# An antibody Fv against a bacterial antitoxin

A phenylalanine stood out at this site as the only aromatic residue on a mostly helical surface of aliphatic, polar and charged side chains. It belonged to the target, the antitoxin subunit of a bacterial toxin-antitoxin system. All structures and outcomes here were computed, and none was checked by experiment.

Target sequence: MLQLIDIKLEIDRHIKRIEAILPDIQNWLPLQKEDLDDTEKVKTIDSFIYRFTKIQDKMGEKLFPAVLKEFQEYKPNMPLIDVLNKLEKFELIDNVDMWIDFRKLRNNLTHDYPDNEAEIIETINLSITTYFKMKNIYLKMLNATGVY

Starting Fv: VH: DVQLQESGPSLVKPSQTLSLTCSVTGDSITGRAISWIRKFPGNRLEYMGYVFSEDLKSYNPSLKSRISITRDTSKNQYYLDLNSVTTEDTATYYCANSLGVYWGQGTLVTVSA VL: DIVLTQSPATLSVTPGNSVSLSCRASQSVELGLHWYQQKSHESPRLLIKYAKIRLSGIPSRFSGSGSGTDFTLSINSVETEDFGMYFCQQGVSYPDTFGGGTKLEIK

Binder residues carry H: for the heavy chain or L: for the light chain, while target residues, such as that phenylalanine, F132, have no prefix. Numbering is sequential along each chain. Each mutant was made from and compared with the current lead, initially the starting Fv.

## L:G91L

L:G91, in CDR-L3, only grazed T129 and K133. Swapping it for leucine made predicted binding stronger, and the mutant became the current lead. The leucine packed against T129 and formed a backbone hydrogen bond with K133, probably filling space that glycine had left empty. Elsewhere, L:K49 gained a hydrogen bond to the N27 backbone, while L:S93 lost its bond to N136.

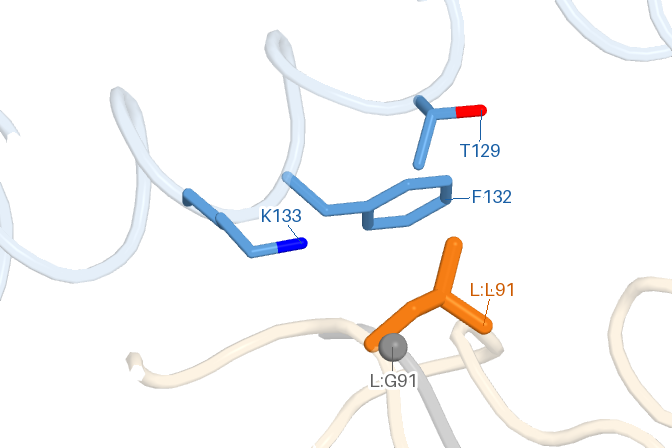
L:G91L beside T129, F132 and K133, with the old residue gray, the new side chain orange and target residues blue. Throughout, dashed lines are the polar contacts of just the one model drawn; only those that persist from model to model count as bonds in the text.

## H:R32K/L:S93A

H:R32 in CDR-H1 rested against E122, and L:S93 in CDR-L3 lightly touched D94 and N136. With lysine and alanine in their places, predicted binding was stronger, so both swaps were kept. The new residues made only glancing contacts, but H:F52 now reached L105 and H:L56 reached K104. Better seating of CDR-H2 may have been the reason, though neither swap was tested alone.

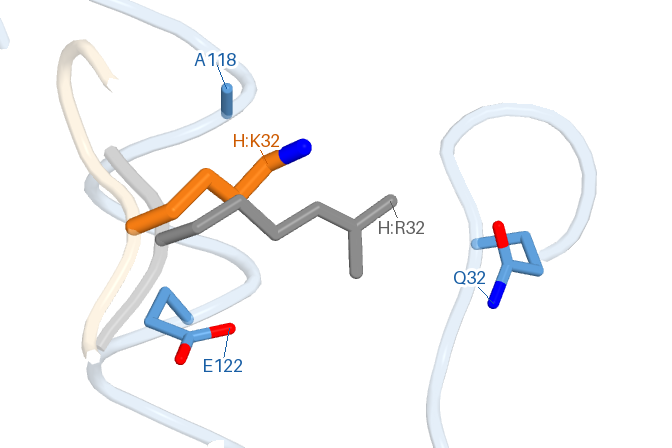
H:R32K with target residues Q32, A118 and E122.

## H:S98Y/H:L99Q/L:V92G

In CDR-H3, H:S98 hydrogen-bonded to E122 and H:L99 lay against P30 and N125. In CDR-L3, L:V92 covered F132 and N136. Replacing all three gave far weaker predicted binding, and the Fv could not be placed reliably. Tyrosine may have crowded the serine's position, while glutamine and glycine offered less nonpolar surface.

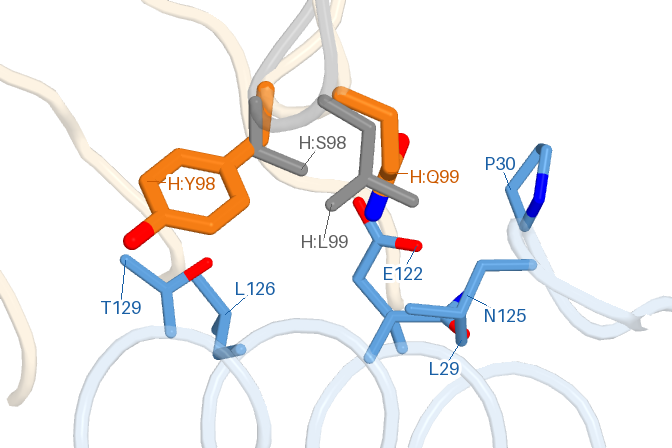
H:S98Y and H:L99Q near P30, E122 and N125.

## H:S98Y/L:I53R/L:Y94F

The same swap at H:S98, the partner of E122, came with two light-chain changes. L:I53 in CDR-L2 contacted Q26 and N27, while L:Y94 in CDR-L3 touched D94 and M98 and made a backbone hydrogen bond with D94. Predicted binding was again much weaker, with no dependable pose. The shared H:S98Y became a suspect, but it was never isolated.

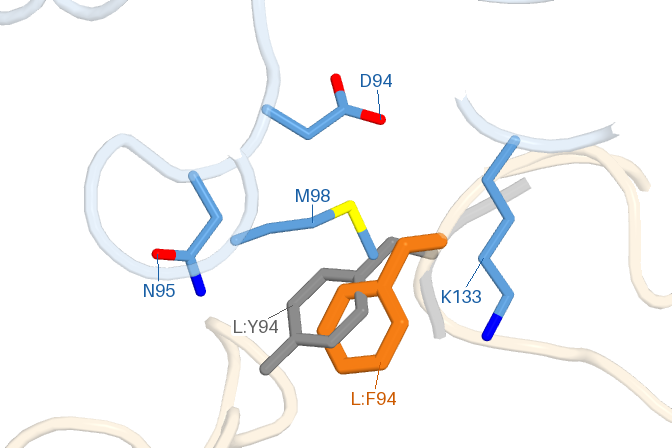
L:Y94F among D94, M98 and K133.

## L:Y50M

Methionine replaced the CDR-L2 tyrosine that lay across Q26, L29 and F132. Predicted binding weakened. The new side chain kept Q26 and F132 but missed L29, and other binder residues lost contacts with N27 and P30. A broad, rigid ring probably bridged this patch better than a flexible chain could.

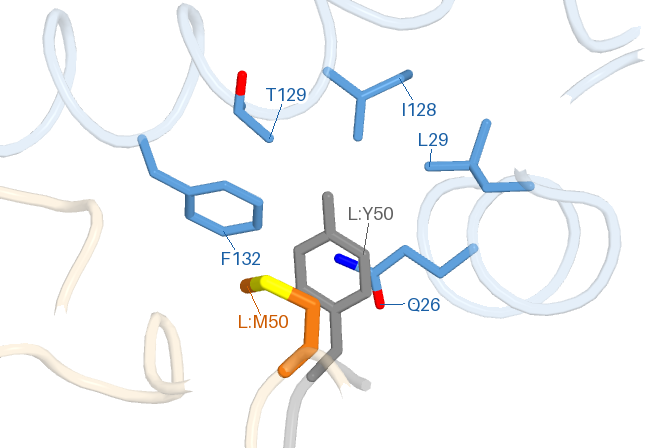
L:Y50M with Q26, L29 and F132.

## H:F52T/L:D96N

H:F52 in CDR-H2 nestled among L105, E119, E122, T123 and L126, and L:D96 in CDR-L3 formed a salt bridge with K133. The double mutant was predicted to bind far more weakly and had no trustworthy pose. Threonine offered much less surface than the ring, and asparagine lacked the charge. Either loss might have been enough.

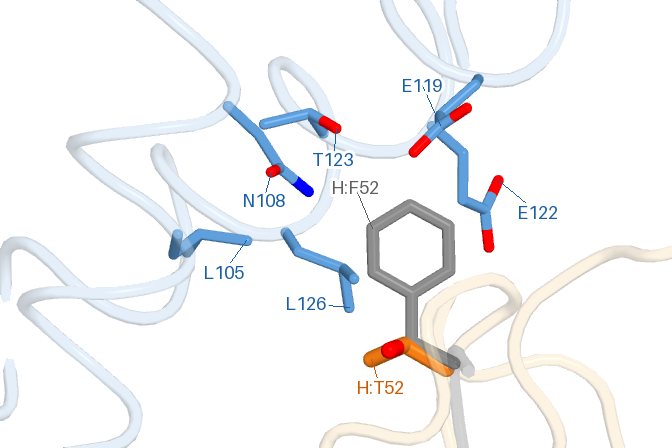
H:F52T laid onto the earlier design's pose, near L105, E122 and L126.

## H:L56I/L:L55E/L:Y94W

H:L56 in CDR-H2 touched D101, K104 and L105, L:L55 in CDR-L2 had no lasting target contact, and L:Y94 met D94 and M98. Together the swaps strengthened predicted binding, and all three entered the current lead.

Isoleucine kept the same partners, glutamate just brushed L29, and tryptophan left D94 to lie against M98 and K133. H:Y50 gained a hydrogen bond to D101, H:D55 settled against K104 and H:L99 reached L29, although L:L91 lost its T129 packing. A large indole plausibly suited the long methionine and lysine side chains, but this mutant could not assign the credit.

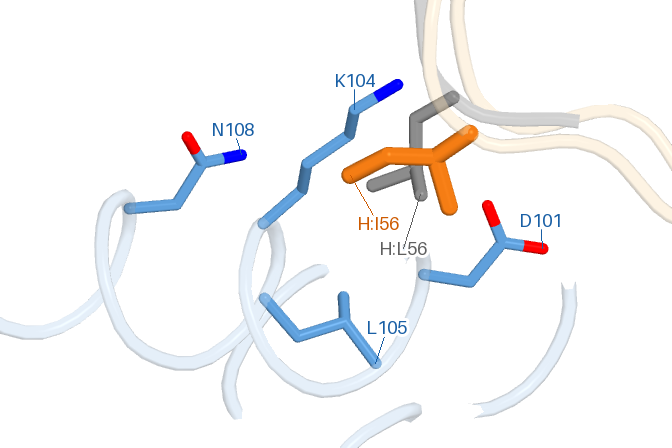
H:L56I beside D101, K104 and L105.

## H:D55Y/H:L99M/L:G32D

H:D55 in CDR-H2 held K104 through packing and a backbone hydrogen bond. H:L99 contacted L29, P30, N125 and T129, and L:G32 in CDR-L1 skimmed F132. Predicted binding fell sharply with these swaps, leaving no reliable structure. Removing an acid beside a lysine, placing one beside a phenyl ring and losing leucine's branched shape could each have contributed.

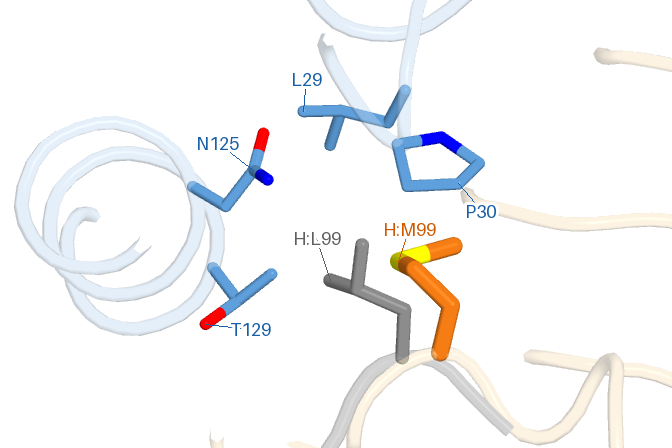
H:L99M overlaid on the earlier design's pose, with L29, P30, N125 and T129.

## H:L99H

Here the leucine between L29, P30, N125 and T129 was changed alone, to histidine. The result was weaker predicted binding. Histidine retained only P30 and N125, and the framework residue L:K49 lost its hydrogen bonds to the Q26 and N27 backbone. A flat, polar ring apparently fitted this partly nonpolar spot less well than leucine.

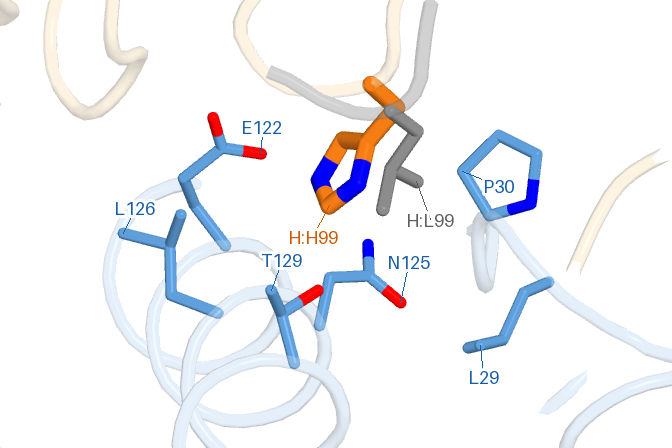
H:L99H surrounded by L29, P30, N125 and T129.

## H:Y50L/L:L91D

H:Y50 in CDR-H2 hydrogen-bonded to D101, and L:L91 had its backbone bond with K133. After both were swapped, predicted binding was far weaker and the pose uncertain. Leucine had no hydroxyl to offer D101. Aspartate, despite the nearby lysine, may have paid heavily for shedding water at the interface.

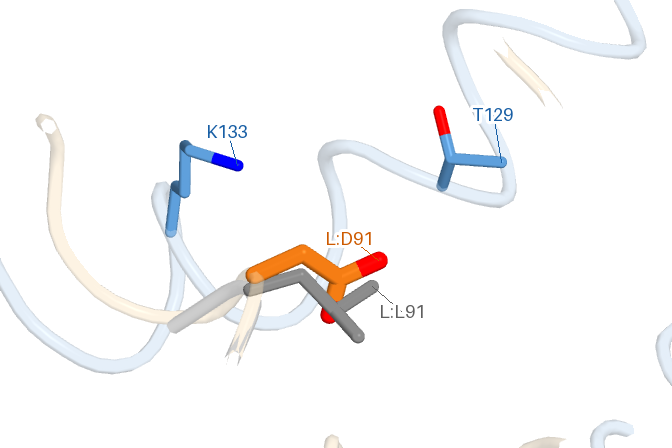
L:L91D placed on the earlier design's pose, beside T129 and K133.

## H:L99H/L:V92G

Histidine again replaced the leucine touching L29, P30, N125 and T129, while glycine replaced the valine on F132 and N136. Predicted binding was weaker than for the current lead. Histidine once more missed L29 and T129, and glycine traded packing for a backbone hydrogen bond with N136. L:L91 regained T129, but CDR-H2 lost contacts with D101 and K104. Since histidine alone had been unfavorable, the glycine's share remained unclear.

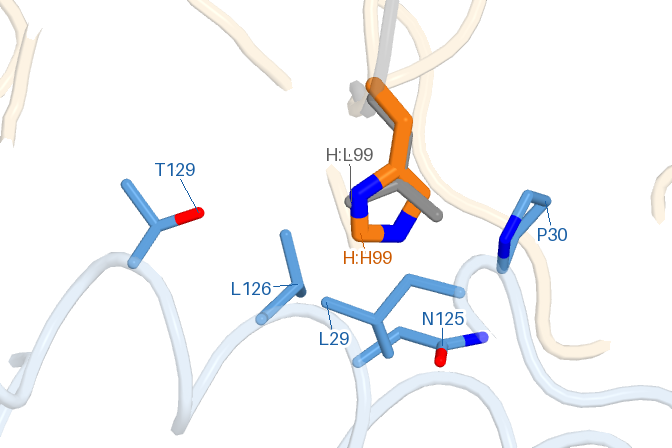
H:L99H with L29, P30, N125, L126 and T129.

## L:Y50L/L:L91D

This mutant changed the tyrosine spanning Q26, L29 and F132, along with the leucine bonded through backbone to K133. Much weaker predicted binding followed, without a credible pose. That agreed with the earlier results for removing this ring and for a mutant carrying L:L91D, but did not separate the two effects.

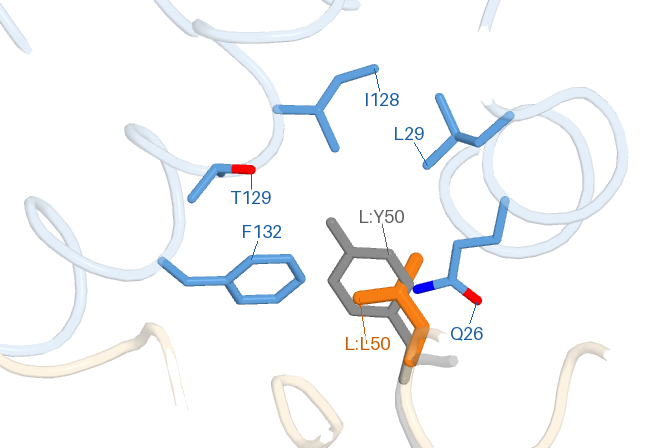
L:Y50L next to Q26, L29 and F132.

## H:I56L

H:I56, lying against D101, K104 and L105, was returned to leucine. Predicted binding was essentially unchanged, and the current lead kept isoleucine. Leucine touched the same residues, although H:L99 lost L29. The earlier three-swap gain therefore probably came from L:L55E, L:Y94W or both.

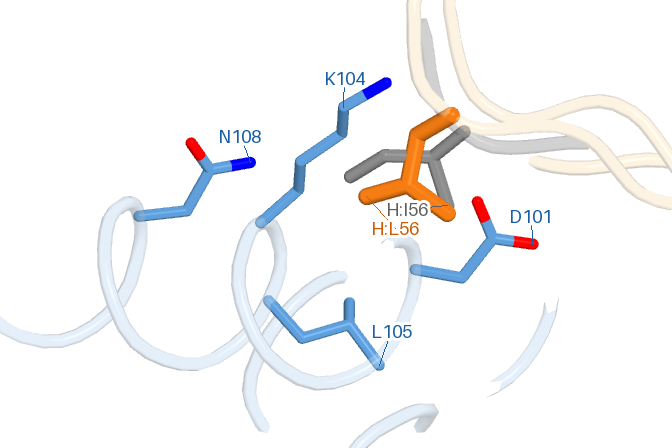
H:I56L beside D101, K104 and L105.

## L:V92E/L:D96Q

L:V92 sat on F132 and N136, while L:D96 paired with K133. Glutamate and glutamine made predicted binding far weaker, and no convincing complex emerged. This was another mutant lacking the acid for that salt bridge, but a new charge against F132 could also have been responsible.

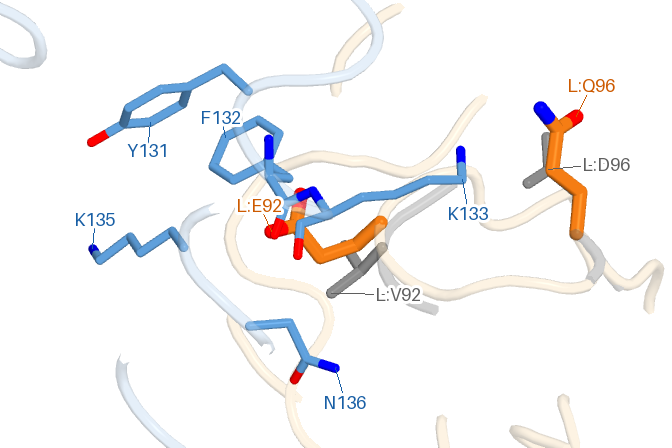
L:V92E/L:D96Q superimposed on the earlier design's pose, near F132, K133 and N136.

## H:S58Y/L:G32F

Aromatic rings replaced H:S58, which hydrogen-bonded to D101 from CDR-H2, and L:G32, which only brushed F132. Predicted binding dropped steeply, and the Fv's placement was too uncertain to show new contacts. One or both positions may have lacked room for a ring.

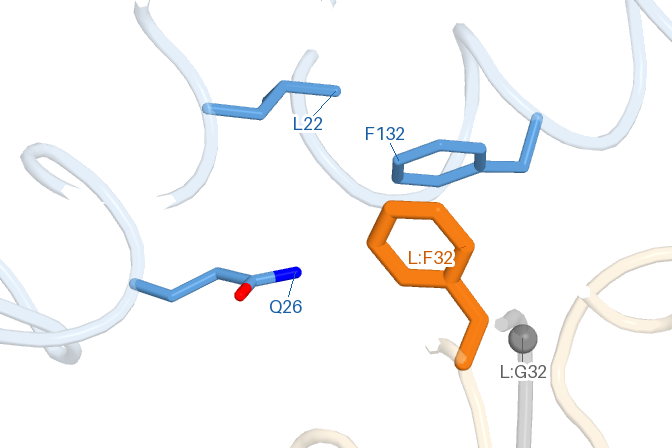
L:G32F with L22, Q26 and F132.

## The resulting design

The best design was H:R32K/H:L56I/L:L55E/L:G91L/L:S93A/L:Y94W. Its predicted binding was far stronger than that of the starting Fv, and its interface was modelled with confidence.

Final sequences: VH: DVQLQESGPSLVKPSQTLSLTCSVTGDSITGKAISWIRKFPGNRLEYMGYVFSEDIKSYNPSLKSRISITRDTSKNQYYLDLNSVTTEDTATYYCANSLGVYWGQGTLVTVSA VL: DIVLTQSPATLSVTPGNSVSLSCRASQSVELGLHWYQQKSHESPRLLIKYAKIRESGIPSRFSGSGSGTDFTLSINSVETEDFGMYFCQQLVAWPDTFGGGTKLEIK

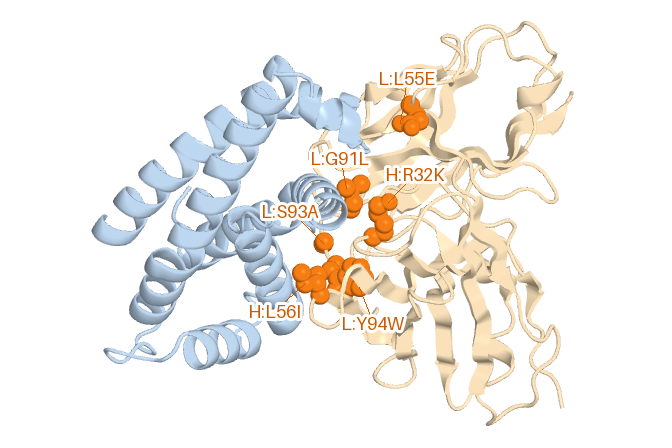
The whole final complex, with the target pale blue, the binder pale orange and side chains that differ from the start as orange spheres.

## What this target wanted from a binder

The predictions favored well-fitted, largely nonpolar side chains around L29, P30, T129 and F132. Single swaps gave the clearest evidence: tyrosine over methionine at L:50, leucine over histidine at H:99, and leucine over glycine at L:91. At H:56, leucine and isoleucine served about equally.

Combined swaps and modelled contacts gave less direct support to aromatic rings at H:52, against L105 and L126, and at L:94, against M98 and K133, and to valine at L:92 on F132. The preferred design also matched polar groups: L:D96 with K133, L:E30 with K135, the hydroxyl-bearing H:Y50 and H:S58 with D101, and L:K49 with the backbone around Q26.

The predictions disfavored mutants that put bulky rings at H:98, H:58 or L:32, added acids at L:32, L:91 or L:92, or neutralized L:D96. Those swaps always came with others, so each remained a suspected liability rather than an established cause.